# Tuning a helical minibinder for an archaeal Tfx protein

The target, a Tfx-family DNA-binding protein from Archaeoglobaceae (possibly a single domain): MKVVDSLLTERQLEVYLRRLRGEKLEEIARDLGTTKSNISAIEKKAKRKIELAYNTVRLVEQLVDAQIVSIPPGIDLYEIPGIIYRKGDEMGIKIRYSGPELIKLLVERCGHKLRNREVTRQITVGIKENGEISLF

The starting 66-residue minibinder: SELEEAENGIANVFADREERLRDYAEEELEKTDDEEDREEILEDFEALKRLLRRAYRIALRKLRAR

Predicted complex (target, then binder):
């Protein structure tokens, strides 16, 4: 049964909190009359639900007060840092990353939108006033 | 316009995230035979989808207020 206004079941919340406090899988399994393997599965499911919910809320934080730049399909990967820097110059903002660092971030976070060196699906860039970059 | 392009960018971010959420839910359903567990997967997907759509509306409202 789910906790009111929560993605977690009562069992999932209990296991998650006990694990967070440092209790071992064997201890929880013993107390709840089940296996260590079952407790591990419950914990993994709870963690995944929490991660998905948190990542959703984080999108608002990343986009609030950001200047949005869209990089269309067809753009060369190595042209993207220049696009970001030009936008930063227009805003009077110093981007906190070097060109090589931006390339690394693009590959790490948007690699599924790249083929060879070409953008295959729109990449969205959020530029914060403090020079931080979010990539989508 | 620059505003329209920013709105399009934000819309693209949230559409992509909803697609990934749907794909995840479909993968979980493929691995799950128990009817009660399948119902939980579907309920979780709908709840997360509602949260995502609310986050989208908040992001658009803040963009338009600038």
């Amino acid at each position: 049964m789910k906790v009111v206004d929560s993605l977690l079941t009562e069992r999932q919340l209990e296991v998650y909190l006990r694990r967070l406090r440092g209790e071992k899988l064997e201890e929880i399994a013993r107390d709840l009359g089940t296996t260590k393997s079952n407790i591990s599965a419950i914990e993994k499911k709870a963690k995944r639900k929490i991660e998905l919910a948190y990542n959703t809320v984080r999108l608002v934080e990343q986009l609030v007060d950001a200047q949005i730049v869209s990089i269309p399909p067809g753009i060369d990967l190595y042209e993207i840092p220049g696009i970001i820097y030009r936008k930063g110059d227009e805003m009077g903002i110093k981007i906190r990353y070097s060109g090589p660092e931006l390339i690394k971030l693009l590959v790490e976070r948007c690699g599924h939108k790249l083929r060879n060196r070409e953008v295959t699906r729109q990449i969205t860039v959020g530029i914060k006033e403090n020079g931080e970059i979010s990539l989508f | 316009s620059e505003l329209e392009e920013a709105e399009n960018g934000i819309a693209n971010v949230f559409a992509d995230r909803e697609e990934r959420l749907r794909d995840y839910a479909e993968e979980e359903l493929e691995k799950t035979d128990d009817e009660e567990d399948r119902e939980e997967i579907l309920e979780d997907f709908e709840a997360l989808k509602r949260l995502l759509r609310r986050a989208y509306r908040i992001a658009l409202r803040k963009l338009r207020a600038r």

The site combines a largely nonpolar helical stretch of the target, from Leu52 to Leu63, with strand residues such as Ile68 and Phe136. Lysines and arginines border it, and both binder helices lie against it. All structures and effects described here come from computer prediction, not measurement.

Each mutant is compared with the baseline, the best design up to that point.

## 1. I10F/L52N

What does I10F/L52N do, with an aromatic ring in helix 1 and an amide in helix 2?

Result: Predicted affinity increases greatly, and this mutant becomes the baseline. Phe10 keeps isoleucine's partners, target Leu63 and Ile68, while Asn52 stays against target Thr56. Binder Val13 gains target Leu59 and Leu63, though Gly9 loses its backbone hydrogen bond to target Thr124. The ring may fill the nonpolar patch better, but neither substitution is tested alone.

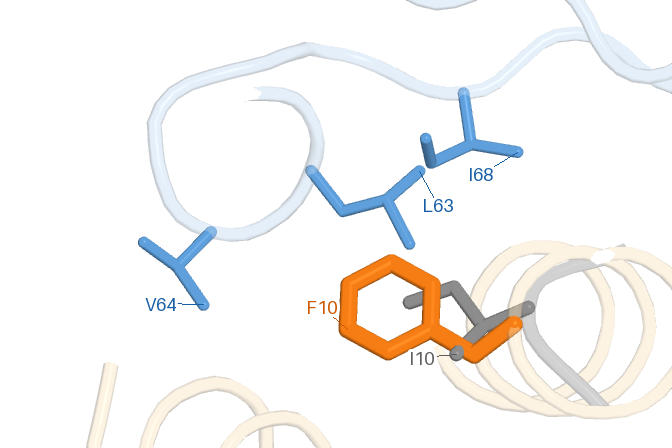
I10F near target Leu63, Val64 and Ile68, with the old side chain gray, the new one orange and target residues blue. These views use one predicted model apiece and draw its polar contacts as dashes; the discussion ignores those that don't recur across predictions.

## 2. D16T/R17N/R20I

How does helix 1 respond when D16T/R17N/R20I removes three charges?

Result: The mutant comes out ahead in the prediction and is the new baseline. Thr16 replaces a salt bridge to target Lys113 with a hydrogen bond. Asn17 keeps arginine's hydrogen bond to target Thr56 and contact with Leu59, while Ile20 only grazes target Leu52. Binder Asn12 gains hydrogen bonds to target Lys113 and Thr124. Shedding arginines may suit this lysine- and arginine-lined site.

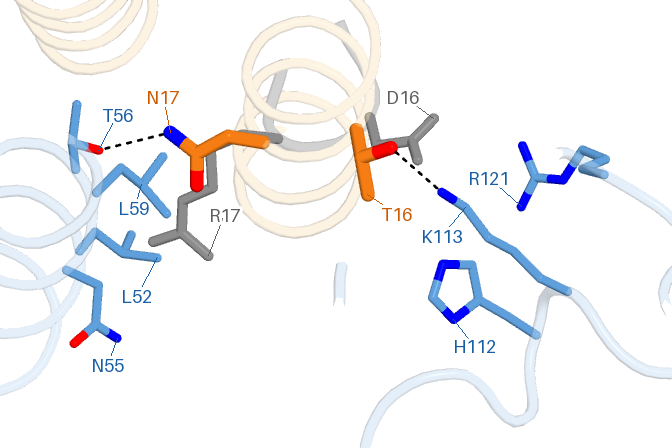
R17N and D16T near target Thr56, Leu59 and Lys113.

## 3. L51S/I58R

What follows when L51S/I58R makes two helix 2 positions polar?

Result: The pair is predicted to be severely damaging, and no reliable binding mode emerges. In the baseline, Leu51 covers target Ala53, Thr56 and Val57, whereas Ile58 just brushes Val60. Losing the leucine's nonpolar cover is the likelier cause.

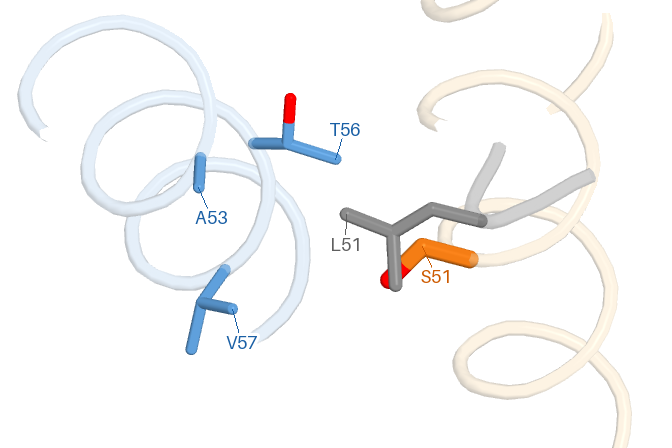
L51S beside target Ala53, Thr56 and Val57.

## 4. E5R/F14L/R50M

How does E5R/F14L/R50M fare, with two substitutions in helix 1 and one in helix 2?

Result: It is computed to be highly unfavorable, leaving the binder's placement uncertain. Glu5 normally hydrogen-bonds to the backbone of target Ser70, Phe14 rests on target Leu59 and Leu63, and Arg50 has no lasting partner. The charge reversal or the lost ring could be responsible.

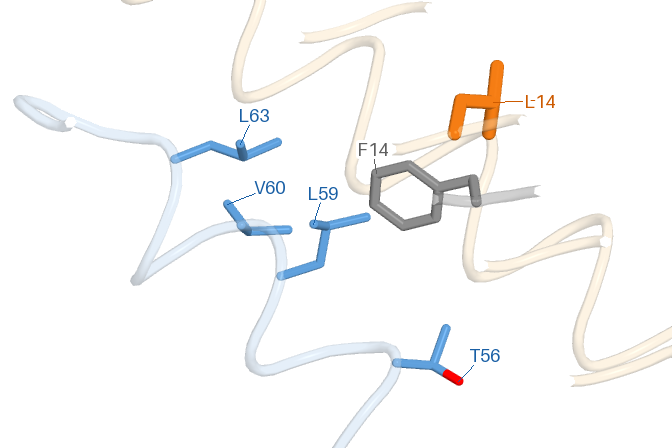
F14L near target Thr56, Leu59, Val60 and Leu63.

## 5. F10S/N17K/D44E

What happens when F10S/N17K/D44E shrinks one interface side chain and lengthens two?

Result: Predicted affinity decreases sharply, with no trustworthy model of the complex. Serine presumably cannot cover target Leu63 and Ile68 as Phe10 does. However, Asn17's hydrogen bond to target Thr56 and Asp44's salt bridge to target Lys49 are also at stake.

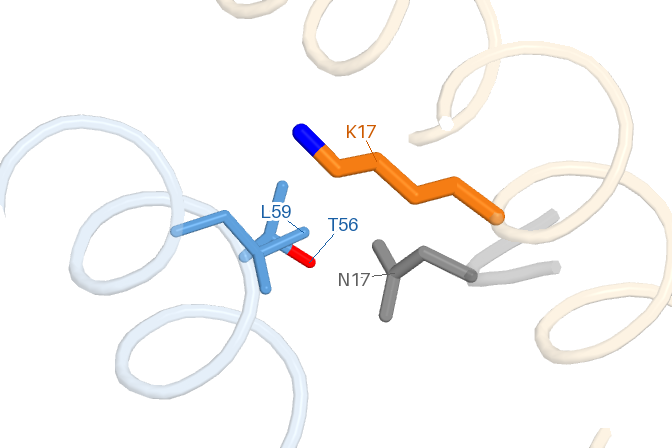
N17K, overlaid on the baseline's pose, beside target Thr56 and Leu59.

## 6. F10M/T16D

What comes of F10M/T16D, a flexible nonpolar side chain and a restored acid in helix 1?

Result: The pair is predicted to be tolerated, without displacing the baseline. Met10 keeps target Leu63 and Ile68, suggesting that a ring is not essential. Asp16 forms salt bridges with target Lys113 and Arg121, while binder Asn12 loses its hydrogen bonds to Lys113 and Thr124. Gains and losses may cancel.

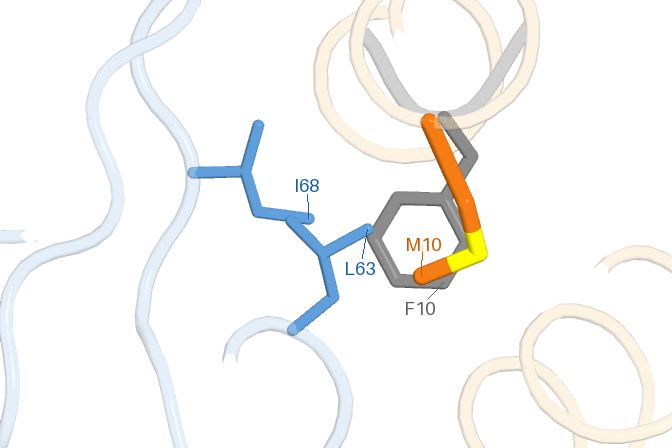
F10M beside target Leu63 and Ile68.

## 7. F10Y/F14Y

What if F10Y/F14Y adds a hydroxyl to each of these helix 1 rings?

Result: The mutant falls far behind in the prediction. Tyr10 keeps its nonpolar partners and hydrogen-bonds to the backbone of target Leu63, but Tyr14 no longer holds onto target Leu59 and Leu63. Binder Asn12 and Thr16 also let go of target Lys113. A hydroxyl may fit poorly against the leucines at position 14.

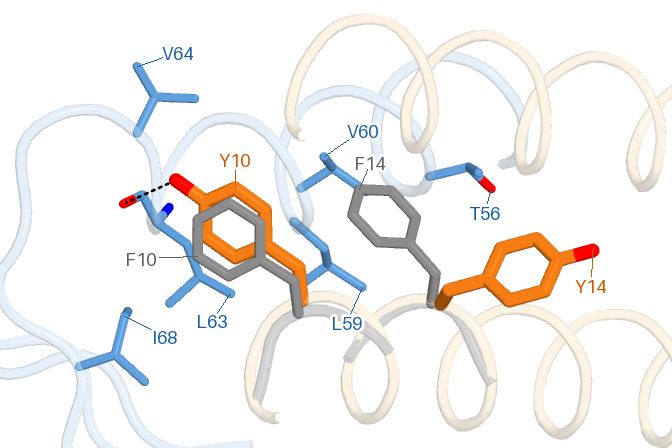
F10Y and F14Y near target Leu59, Leu63 and Ile68.

## 8. E2Q/L48A/L51Y

How does E2Q/L48A/L51Y perform, neutralizing a helix 1 acid and redistributing bulk on helix 2?

Result: It is expected to hurt considerably. Gln2 cannot keep the salt bridge to target Lys87. Leu48 reaches target Leu7, Leu52 and Ala53, but alanine only skims Leu7. Tyr51 gains Leu7 and a hydrogen bond to Ala53's backbone while losing Val57, which apparently does not compensate.

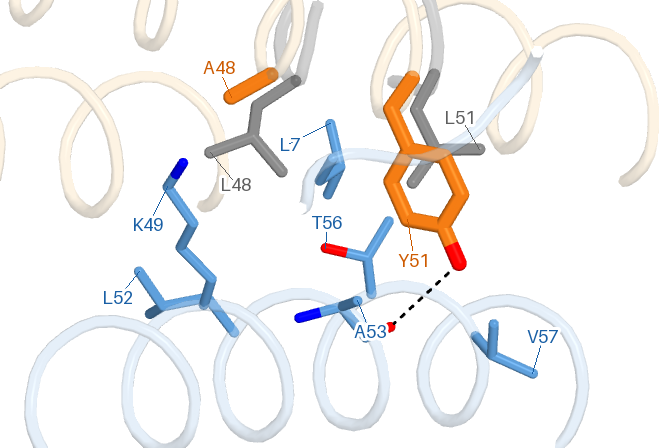
L51Y and L48A near target Leu7, Leu52, Ala53 and Val57.

## 9. E5Q/E19D/L48V

What is the effect of E5Q/E19D/L48V, three conservative swaps across both helices?

Result: Predicted affinity drops steeply. Gln5 moves its hydrogen bond from the backbone of target Ser70 to that of Ile68. The shorter Asp19 loses the salt bridge to target Arg121, and Val48, like alanine, retains only a faint contact with target Leu7. Reach seems to matter even when chemistry is conserved.

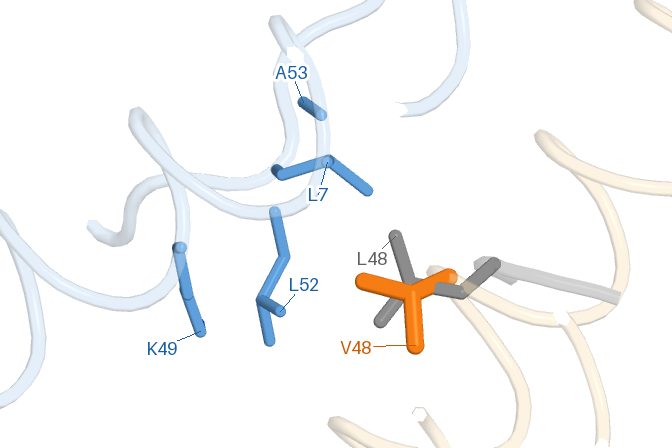
L48V near target Leu7, Lys49, Leu52 and Ala53.

## 10. N52Q/A59M

How do the longer helix 2 side chains of N52Q/A59M affect the complex?

Result: They are computed to be strongly unfavorable. Gln52 still meets target Thr56. Met59 leans on target Val60 and Leu63, where alanine hardly reaches Val60, but binder Phe14 loses Leu63. Methionine may be crowding the ring out.

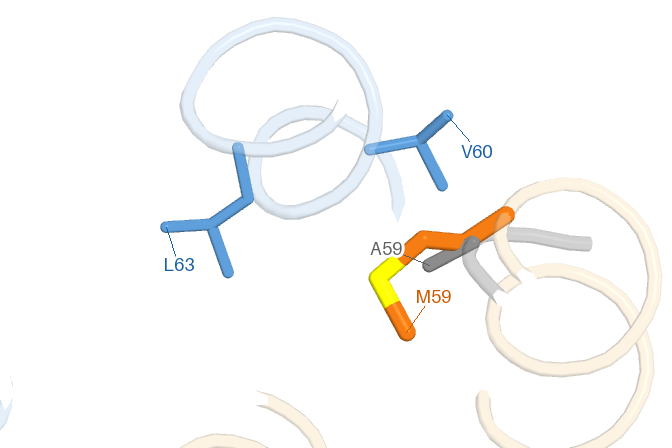
A59M beside target Val60 and Leu63.

## 11. L51F/A55S

What does L51F/A55S do, placing a ring and a hydroxyl a turn apart on helix 2?

Result: The pair comes out behind in the prediction. Phe51 keeps target Ala53, Thr56 and Val57, and Ser55, like alanine, sits lightly by Thr56 and Val60. These unchanged contacts do not explain the decline, though binder Glu40 does lose its salt bridge to target Lys49.

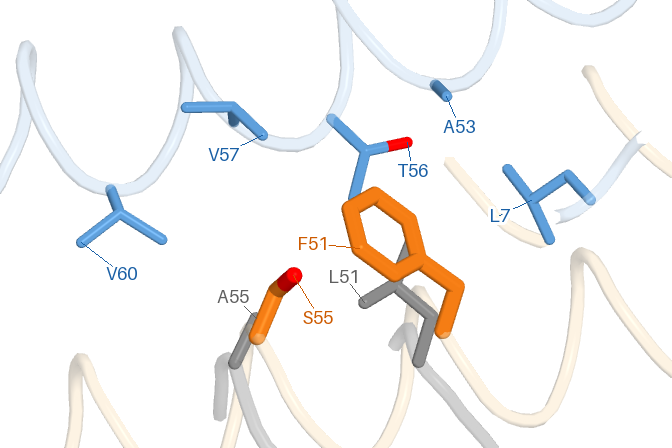
L51F and A55S near target Ala53, Thr56, Val57 and Val60.

## 12. N8R/L21I/E39A

Where does N8R/L21I/E39A lead, with two substitutions along helix 1 and an acid removed from helix 2?

Result: It is predicted to be very damaging. Arg8 loses asparagine's hydrogen bond to target Gln122, and Ile21 gives up leucine's contact with target Leu52. Position 39 has no stable partner either way. Binder Phe14 also leaves target Leu59 and Leu63, suggesting that helix 1 sits differently.

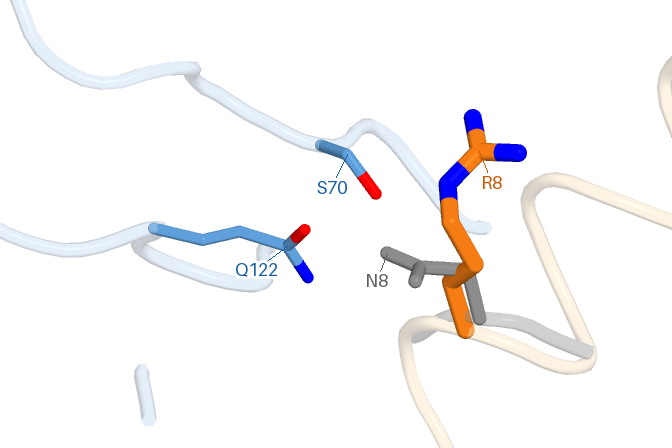
N8R near target Ser70 and Gln122.

## 13. Y24P/L51R

What happens with Y24P/L51R, a proline in helix 1 and a positive charge in helix 2?

Result: Predicted affinity decreases drastically, and the binder is not placed with any certainty. Proline removes the ring that lies against target Arg48 and Leu52, and may kink the helix. Arginine brings charge to Leu51's largely nonpolar spot. Either could suffice.

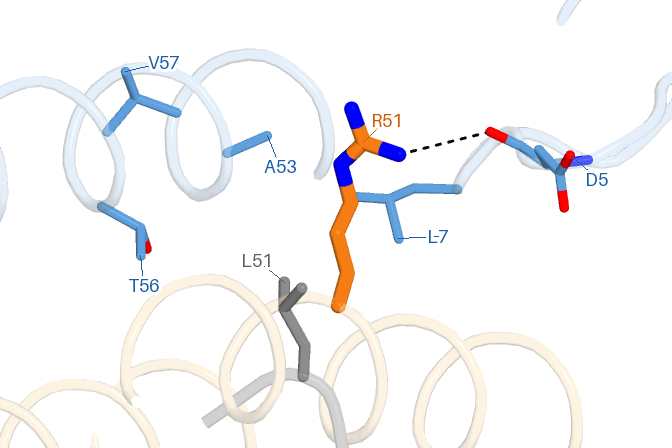
L51R near target Leu7, Ala53, Thr56 and Val57.

## 14. E35P/R61E

How about E35P/R61E, a proline and a charge reversal in helix 2?

Result: Predicted affinity is essentially unchanged, and the baseline stays. Neither position has a persistent target contact before or after. Position 35 lies near the helix's start, where proline is generally easier to accommodate.

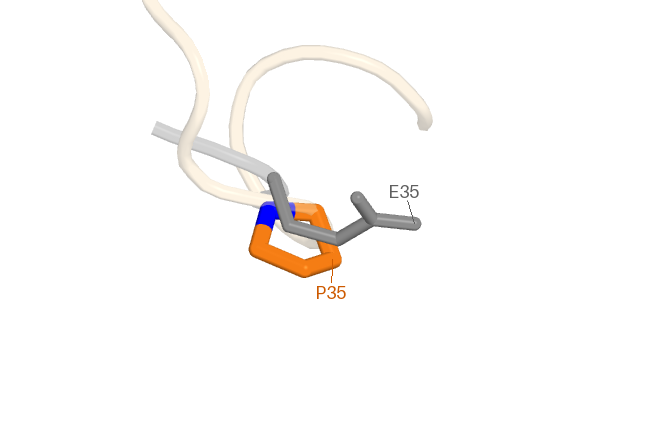
E35P, with no target residue close enough to draw.

## 15. E5A/N17D/L48H

What does E5A/N17D/L48H bring, altering interface chemistry on both helices?

Result: It is expected to hurt badly, and yields no dependable complex. Ala5 lacks the group that hydrogen-bonds to target Ser70, Asp17 places charge by target Thr56 and Leu59, and His48 puts a polar ring where leucine meets target Leu7, Leu52 and Ala53. Their individual effects cannot be separated.

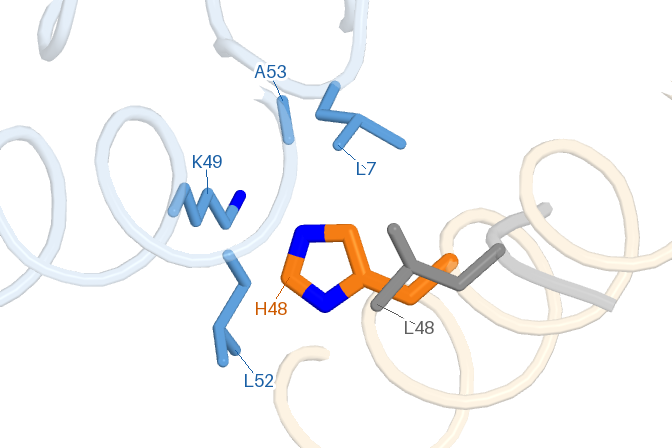
L48H near target Leu7, Lys49, Leu52 and Ala53.

## 16. F10I/N17S

How does F10I/N17S compare, with two smaller side chains in helix 1?

Result: It is computed to be unfavorable. Ile10 keeps target Leu63 but loses Ile68. Ser17 lacks asparagine's hydrogen bond to target Thr56 and only fleetingly meets Leu59. Both may be too short here, although isoleucine does reach Ile68 in the starting design.

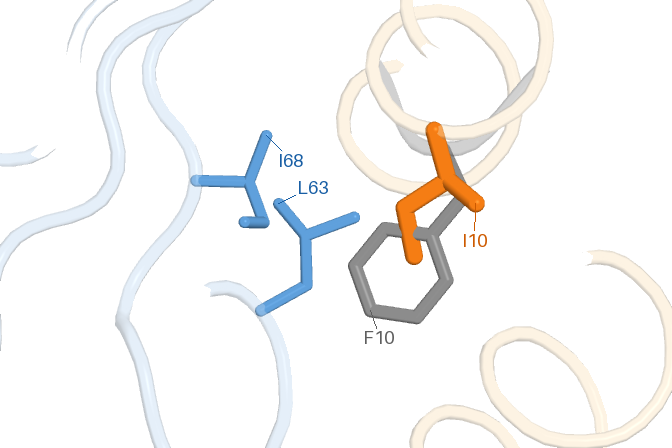
F10I beside target Leu63 and Ile68.

## What this target wants from a binder

The best design is mutant 2, which carries I10F/D16T/R17N/R20I/L52N and is predicted to bind far better than the start: SELEEAENGFANVFATNEEILRDYAEEELEKTDDEEDREEILEDFEALKRLNRRAYRIALRKLRAR

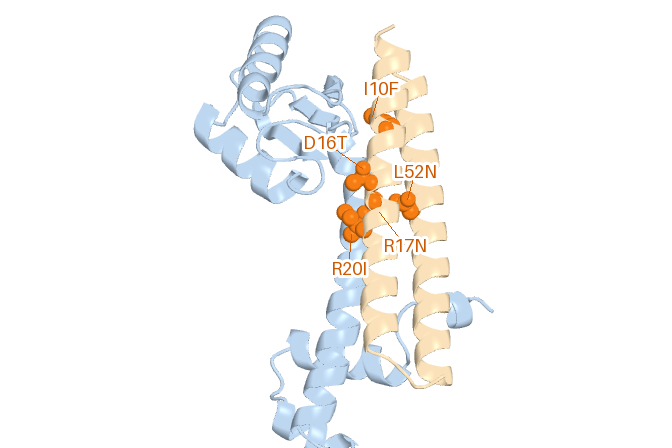
The final complex, with the target pale blue, the binder pale orange and side chains that differ from the start as orange spheres.

The predictions favor a nonpolar core spanning both binder helices. On helix 1, that means phenylalanine, or perhaps methionine, at 10 against target Leu63 and Ile68. Val13 and Phe14 cover target Leu59 and Leu63, and Leu21 and Tyr24 meet target Leu52. On helix 2, they favor leucine at 48 and 51, over target Leu7, Ala53 and Val57, with a small residue at 59.

Around this core, they favor polar groups with the right reach: binder Asn8 for target Gln122, Asn17 for Thr56, and Asn12 with threonine or aspartate at 16 for Lys113. Binder acids at 2, 19, 40 and 44 pair with target Lys87, Arg121 and Lys49.

They disfavor shrinking the core, making it polar or adding bulk near binder Phe14, while positions 35 and 61 appear permissive. Because every mutant combines substitutions, each single-position preference remains an inference.